Biochemist: The target is a carrier domain-containing protein from an Anaerolineae bacterium: MTLWIPDHTGMTSYDEPFAITYVTFTEYDMSPIPKYDPPRDAVETQIATIWAQKLGAPQVGIHDGFTDLGGHSVQAAELVAQIAAQFGLRNVNQELLRLGTVADQAAFIKTQLPR

The starting design is a 68-residue minibinder: QSPIVFLVRMMEAEGDHEEHARVLYRFIVENGITRLTEEERRALEDFARRFDTEDARRLRELVRRLAA

In silico complex, binder last:
Amino acid sequence: MTLWIPDHTGMTSYDEPFAITYVTFTEYDMSPIPKYDPPRDAVETQIATIWAQKLGAPQVGIHDGFTDLGGHSVQAAELVAQIAAQFGLRNVNQELLRLGTVADQAAFIKTQLPR
Amino acid sequence: QSPIVFLVRMMEAEGDHEEHARVLYRFIVENGITRLTEEERRALEDFARRFDTEDARRLRELVRRLAA
């Protein structure tokens, strides 16, 4: 569809119609946003779900940055509290807030869970 | 980097929102923070000075107590 207005950023400068460089998935990645890296385990899945709900995002990759997804301060504070509650942990909100991706938060949470 | 300083920086970049003082107060209380570093104290005091709300006064009082 060649008449489509560059969206809110004009980010779609590509590239020719894709008979040659055609990678079905890359045409969907015409924006400068990070590529989707899906959750690898249950902890990552639960955290990514909380991020998606809080940010109103359709999906959250495990290496997506919170602020890159449009998150702001009130959401960050509420998000870490919700994650702590989900896993039944106390006194983890400060460390969770310091960690900027689902993958990093999940790694930390896994160190806090009983075996 | 301190999570408190991180929050304050985000809030400063977002502009003047009165709920920010309440969110910072709640974060400190709910996380059981009993001591502030000098950097944290300074950031919170400077931030709270931007508002004349009851929430900002409560935040300033809390910060003073934790810095003593």
């Amino acid at each position: 569809m060649t008449l489509w207005i560059p969206d809110h950023t004009g980010m779609t400068s590509y590239d020719e119609p894709f008979a040659i460089t055609y990678v079905t998935f890359t045409e969907y990645d015409m924006s400068p946003i990070p590529k989707y890296d899906p959750p690898r385990d249950a902890v990552e899945t639960q955290i990514a779900t909380i991020w998606a709900q809080k940010l109103g995002a359709p999906q959250v990759g495990i290496h997506d940055g919170f602020t890159d997804l449009g998150g702001h301060s009130v959401q960050a504070a509420e998000l870490v509290a919700q994650i702590a509650a989900q896993f039944g942990l106390r006194n983890v909100n400060q460390e969770l807030l310091r960690l900027g991706t689902v993958a990093d938060q999940a790694a930390f949470i896994k160190t806090q869970l009983p075996r | 980097q301190s999570p408190i300083v991180f929050l304050v920086r985000m809030m400063e970049a977002e502009g003047d929102h009165e709920e920010h003082a309440r969110v910072l107060y709640r974060f400190i209380v709910e996380n059981g923070i009993t001591r502030l570093t000098e950097e944290e104290r300074r950031a919170l005091e400077d931030f709270a000075r931007r508002f004349d709300t009851e929430d900002a006064r409560r935040l300033r009082e809390l910060v003073r107590r934790l810095a003593a």

How does it sit?

Structural biologist: Two helices meet the target. From the first, binder Pro3, Phe6 and Leu7 lie against target Leu97, while Met10, Met11 and Glu14 gather around target Ser73. From the second, Glu19 and Val23 cover target Val74, and Phe27 rests on target Asn93, Gln94 and Leu97. Every structure and outcome here is computed, and none is backed by experiment.

Biochemist: What does leucine 7 to tyrosine do?

Structural biologist: It ranks worse. Leu7 spans target Ser73 and Leu97, whereas the tyrosine variant cannot be placed reliably. A rigid, polar-tipped ring may suit that spot poorly.

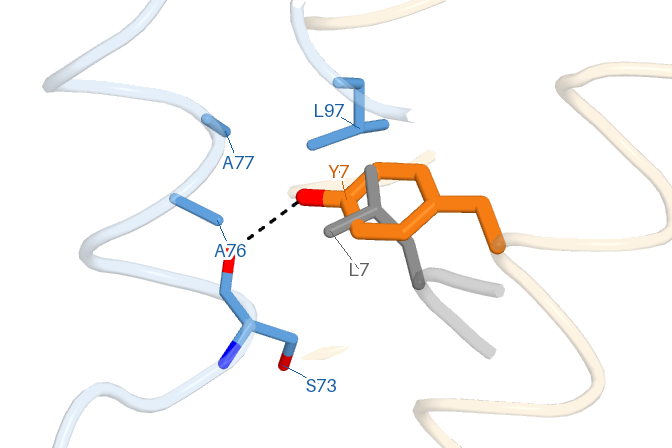
Leucine 7 to tyrosine near target Ser73 and Leu97, with the old side chain gray, the new one orange and target residues blue. Throughout, dashed lines are the polar contacts of just the one model drawn; the text counts only contacts that most of the models share.

Biochemist: And proline 3 to tryptophan?

Structural biologist: Predicted affinity falls. The compact proline nestles against target Gln94 and Leu97. Tryptophan may be too bulky there, though the variant's position is uncertain.

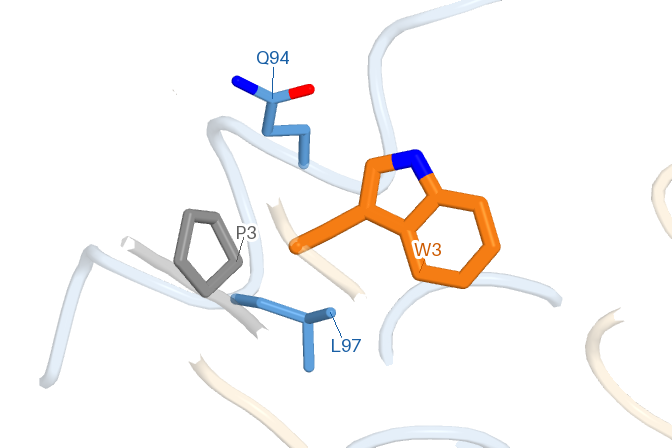
Proline 3 to tryptophan beside target Gln94 and Leu97.

Biochemist: What about leucine 7 to tyrosine, methionine 10 to glutamate and glutamate 14 to histidine together?

Structural biologist: They come out behind in the prediction. All three original residues touch target Ser73, and Glu14 hydrogen-bonds to both its side chain and backbone. No dependable arrangement emerges, and Tyr7 already ranks worse alone, so the other mutations cannot be judged.

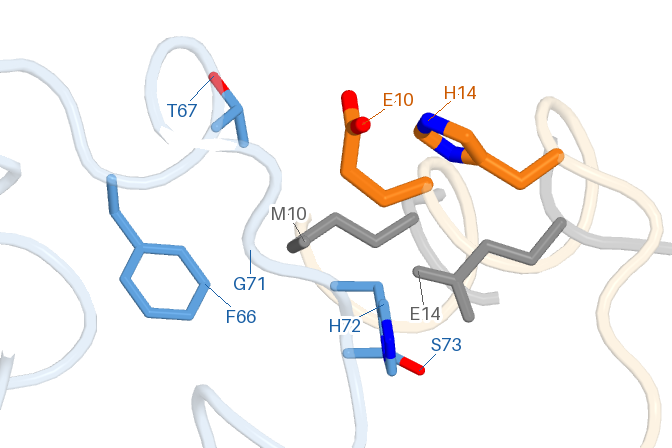
Methionine 10 to glutamate and glutamate 14 to histidine, overlaid on the earlier pose near target His72 and Ser73.

Biochemist: Methionine 10 to serine, methionine 11 to glutamine and phenylalanine 27 to tyrosine?

Structural biologist: That is a poorer predicted binder. Each mutation makes a nonpolar contact residue more polar, which could weaken packing around target Ser73 and Leu97. The placement is too doubtful to say more.

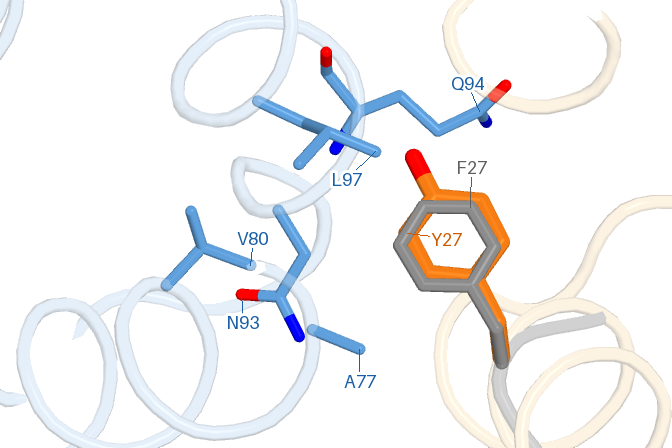
Phenylalanine 27 to tyrosine, superposed on the earlier pose among target Asn93, Gln94 and Leu97.

Biochemist: How does glutamate 14 to lysine fare?

Structural biologist: It ranks about level with the parent sequence. Lysine cannot accept hydrogen bonds from target Ser73 as glutamate can, and the variant has no settled position, so the contacts don't explain the tie.

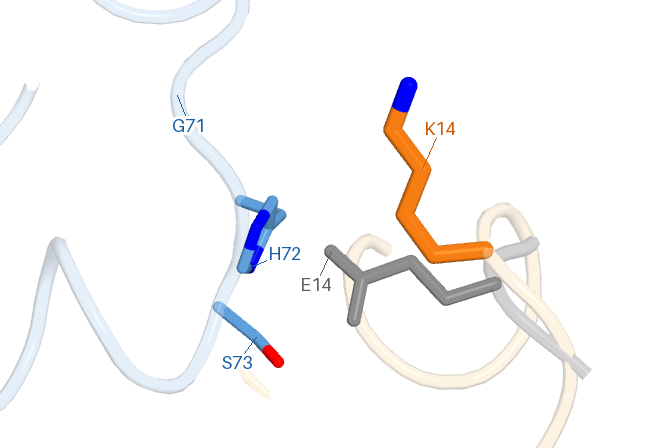
Glutamate 14 to lysine, overlaid on the earlier pose by target His72 and Ser73.

Biochemist: And asparagine 31 to tyrosine, in the second helix?

Structural biologist: Predicted affinity hardly moves. Asn31 hydrogen-bonds to target Asn93, but what tyrosine does instead is unresolved. The parent sequence stays.

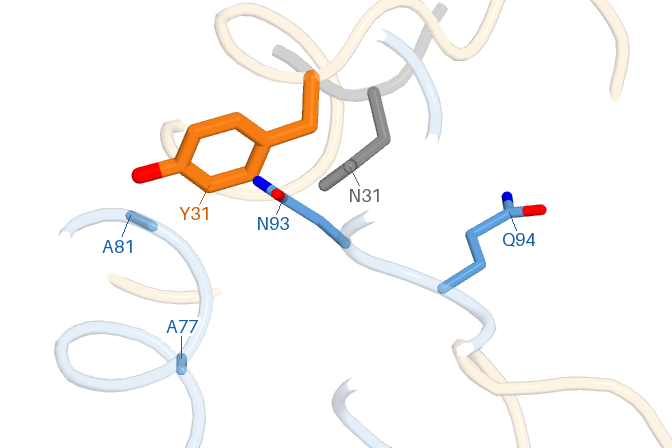
Asparagine 31 to tyrosine near target Ala81 and Asn93.

Biochemist: The next round combines proline 3 to glutamate, glutamate 14 to aspartate and glutamate 19 to glutamine.

Structural biologist: The combination ranks worse. It alters residues touching target Gln94, Ser73 and Val74 at once, and with the docking unclear, none can be singled out.

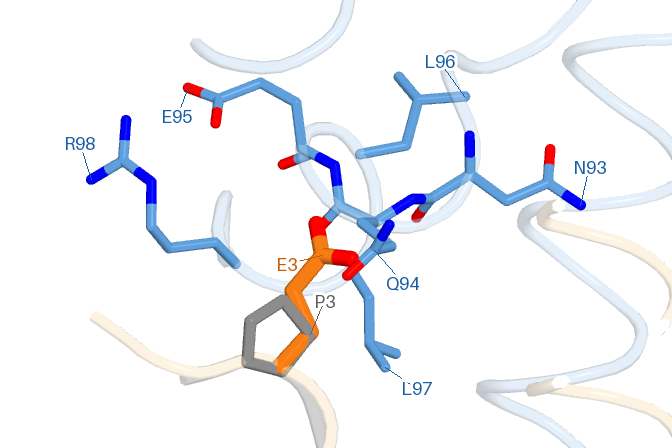
Proline 3 to glutamate, superposed on the earlier pose near target Gln94 and Leu97.

Biochemist: What happens with proline 3 to glycine?

Structural biologist: Predicted affinity rises sharply. In place of proline's packing, the backbones of binder Gly3 and Ile4 now hydrogen-bond to target Gln94. Proline has no backbone NH to offer. Tryptophan and glutamate do, so I infer that lacking a side chain also matters, letting Gln94 approach the start of the helix. This becomes the parent sequence.

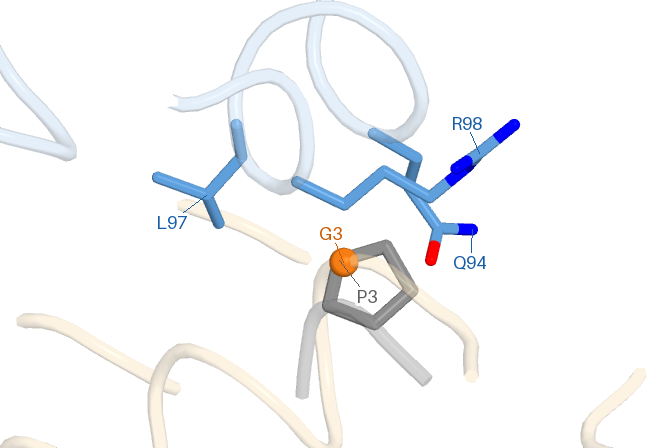
Proline 3 to glycine with target Gln94, Leu97 and Arg98.

Biochemist: From there, asparagine 31 to arginine?

Structural biologist: It comes out behind in the prediction. Arginine lies against target Ala81 and Asn93 but gives up the hydrogen bond to Asn93. Its longer reach apparently brings no benefit.

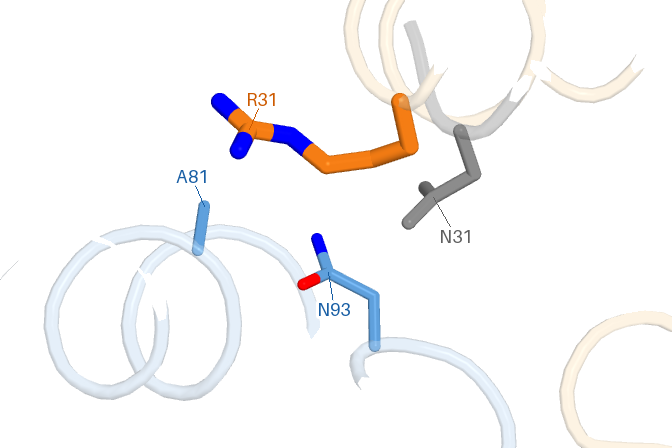
Asparagine 31 to arginine beside target Ala81 and Asn93.

Biochemist: And phenylalanine 27 to histidine?

Structural biologist: That is predicted to destabilize the complex severely. The smaller, more polar ring only grazes target Asn93, Gln94 and Leu97, and binder Gly3 loses its bond to Gln94. Phenylalanine probably both fills this patch and steadies the neighboring contacts.

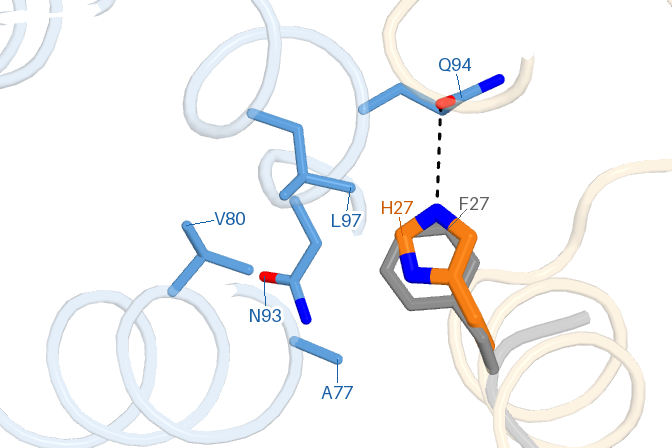
Phenylalanine 27 to histidine among target Asn93, Gln94 and Leu97.

Biochemist: What about serine 2 to glutamine, just before the first helix?

Structural biologist: It ranks worse. Both residues merely brush target Gln94, so the contacts don't account for it. Serine often caps a helix's start, which may matter here.

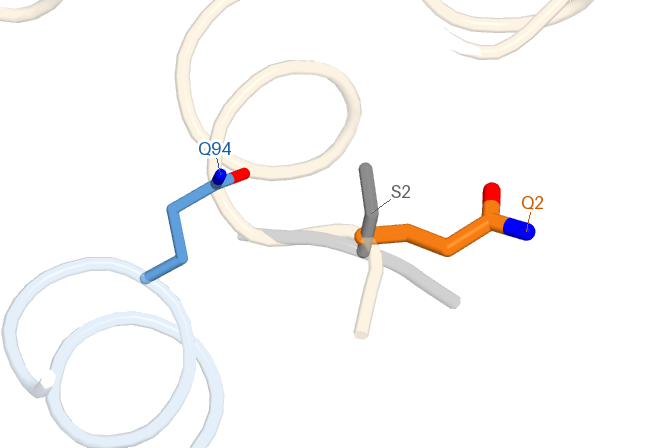
Serine 2 to glutamine near target Gln94.

Biochemist: Now glutamine 1 to proline, asparagine 31 to serine and glycine 32 to aspartate.

Structural biologist: Together they are predicted to stabilize the complex. Gln1 scarcely meets target Arg98, but Pro1 hydrogen-bonds to it through the backbone. Asp32 forms a salt bridge with target Arg90, where glycine had no lasting contact, while Ser31 loses the bond to Asn93. The gains plausibly outweigh that loss, though no mutation is isolated. All three join the parent sequence.

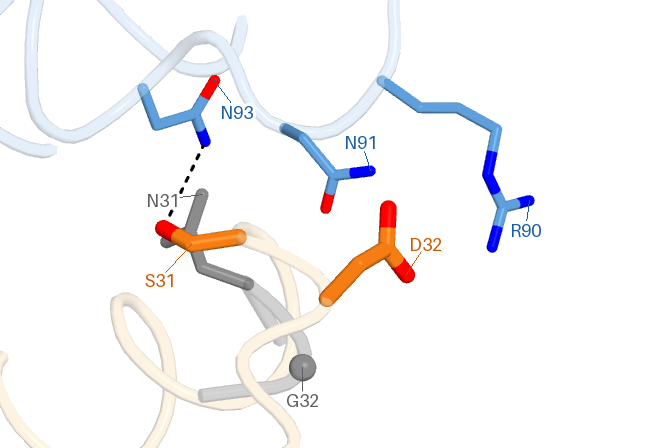
Asparagine 31 to serine and glycine 32 to aspartate near target Arg90, Asn91 and Asn93.

Biochemist: Phenylalanine 6 to tryptophan, methionine 10 to leucine and methionine 11 to tyrosine?

Structural biologist: The result is a much poorer predicted binder. In the parent sequence, Phe6 only skims target Leu97, and both methionines lie against Ser73. Larger rings and a branched chain may fit badly, but no trustworthy placement confirms it.

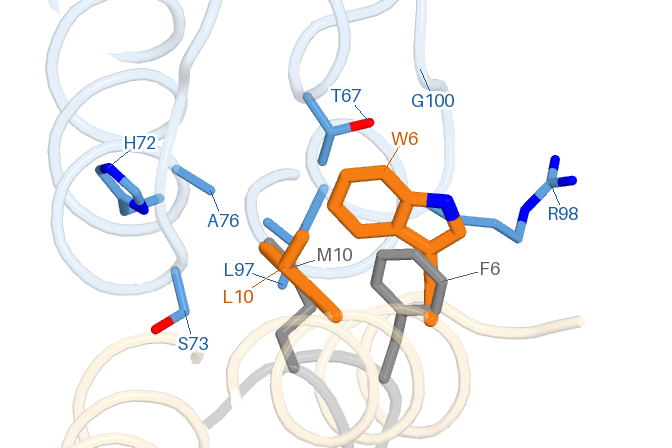
Methionine 10 to leucine and phenylalanine 6 to tryptophan near target His72, Ser73 and Leu97.

Biochemist: And glutamate 18 to aspartate, in the second helix?

Structural biologist: The ranking is essentially unchanged. Neither residue stays in touch with the target, and the charge is conserved. Glu18 remains.

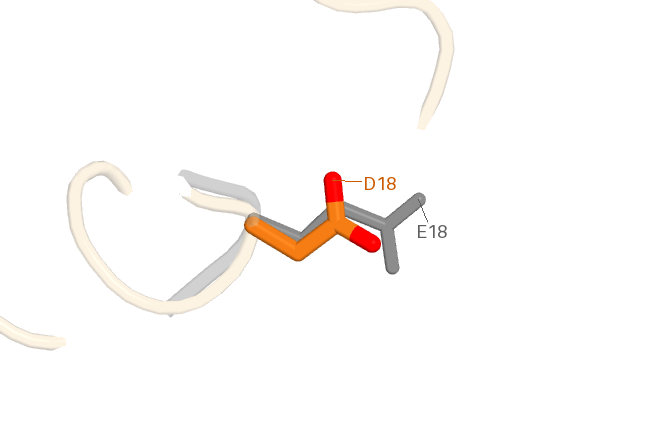
Glutamate 18 to aspartate, with no target residue close enough to draw.

Biochemist: What of methionine 11 to aspartate, glutamate 14 to glycine and glutamate 30 to asparagine?

Structural biologist: Predicted affinity falls steeply. Asp11 takes over the hydrogen bonds to target Ser73, but Gly14 leaves His72 and Ser73, and binder Leu7 loses contact with target Ala77. Position 30 stays marginal. Replacing the bonds seems insufficient when packing goes, and glycine may also loosen the helix.

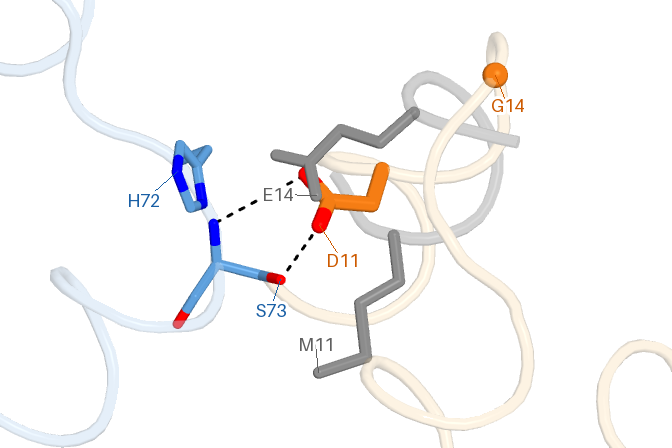
Glutamate 14 to glycine and methionine 11 to aspartate by target His72 and Ser73.

Biochemist: And phenylalanine 6 to leucine?

Structural biologist: It comes out ahead in the prediction and is kept. Where the ring makes slight contact with target Leu97, leucine settles against Arg98, perhaps fitting the nonpolar stretch of that side chain better.

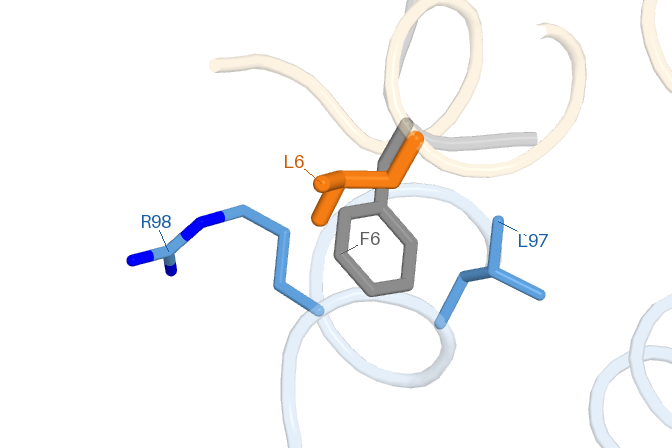
Phenylalanine 6 to leucine beside target Leu97 and Arg98.

Biochemist: Which design is best overall?

Structural biologist: That one, carrying Pro1, Gly3, Leu6, Ser31 and Asp32. It ranks far better than the start, and its interface is predicted with confidence: PSGIVLLVRMMEAEGDHEEHARVLYRFIVESDITRLTEEERRALEDFARRFDTEDARRLRELVRRLAA

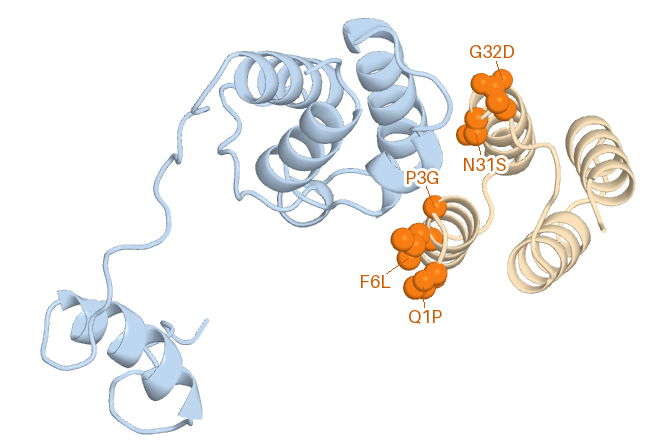
The final complex, target pale blue and binder pale orange, with side chains that differ from the start as orange spheres.

Biochemist: So what does this target want from a binder?

Structural biologist: The predictions favor glycine at binder position 3, leaving the backbone free to bond with target Gln94, supported by Ser2. They favor nonpolar packing: Phe27 across target Ala77, Val80 and Leu97, Leu7 between Ser73 and Leu97, and Leu6 against Arg98. Around target Ser73, the best design keeps flexible methionines at 10 and 11 and hydrogen bonds from Glu14 and His20, although lysine at 14 ties in the starting design. Pro1, Ser31 and an acidic residue at 32 facing target Arg90 are favored as a set. The predictions argue against bulky rings at 3 and 7, histidine at 27, glutamine at 2, arginine at 31, and combinations that strip the packing around target Ser73.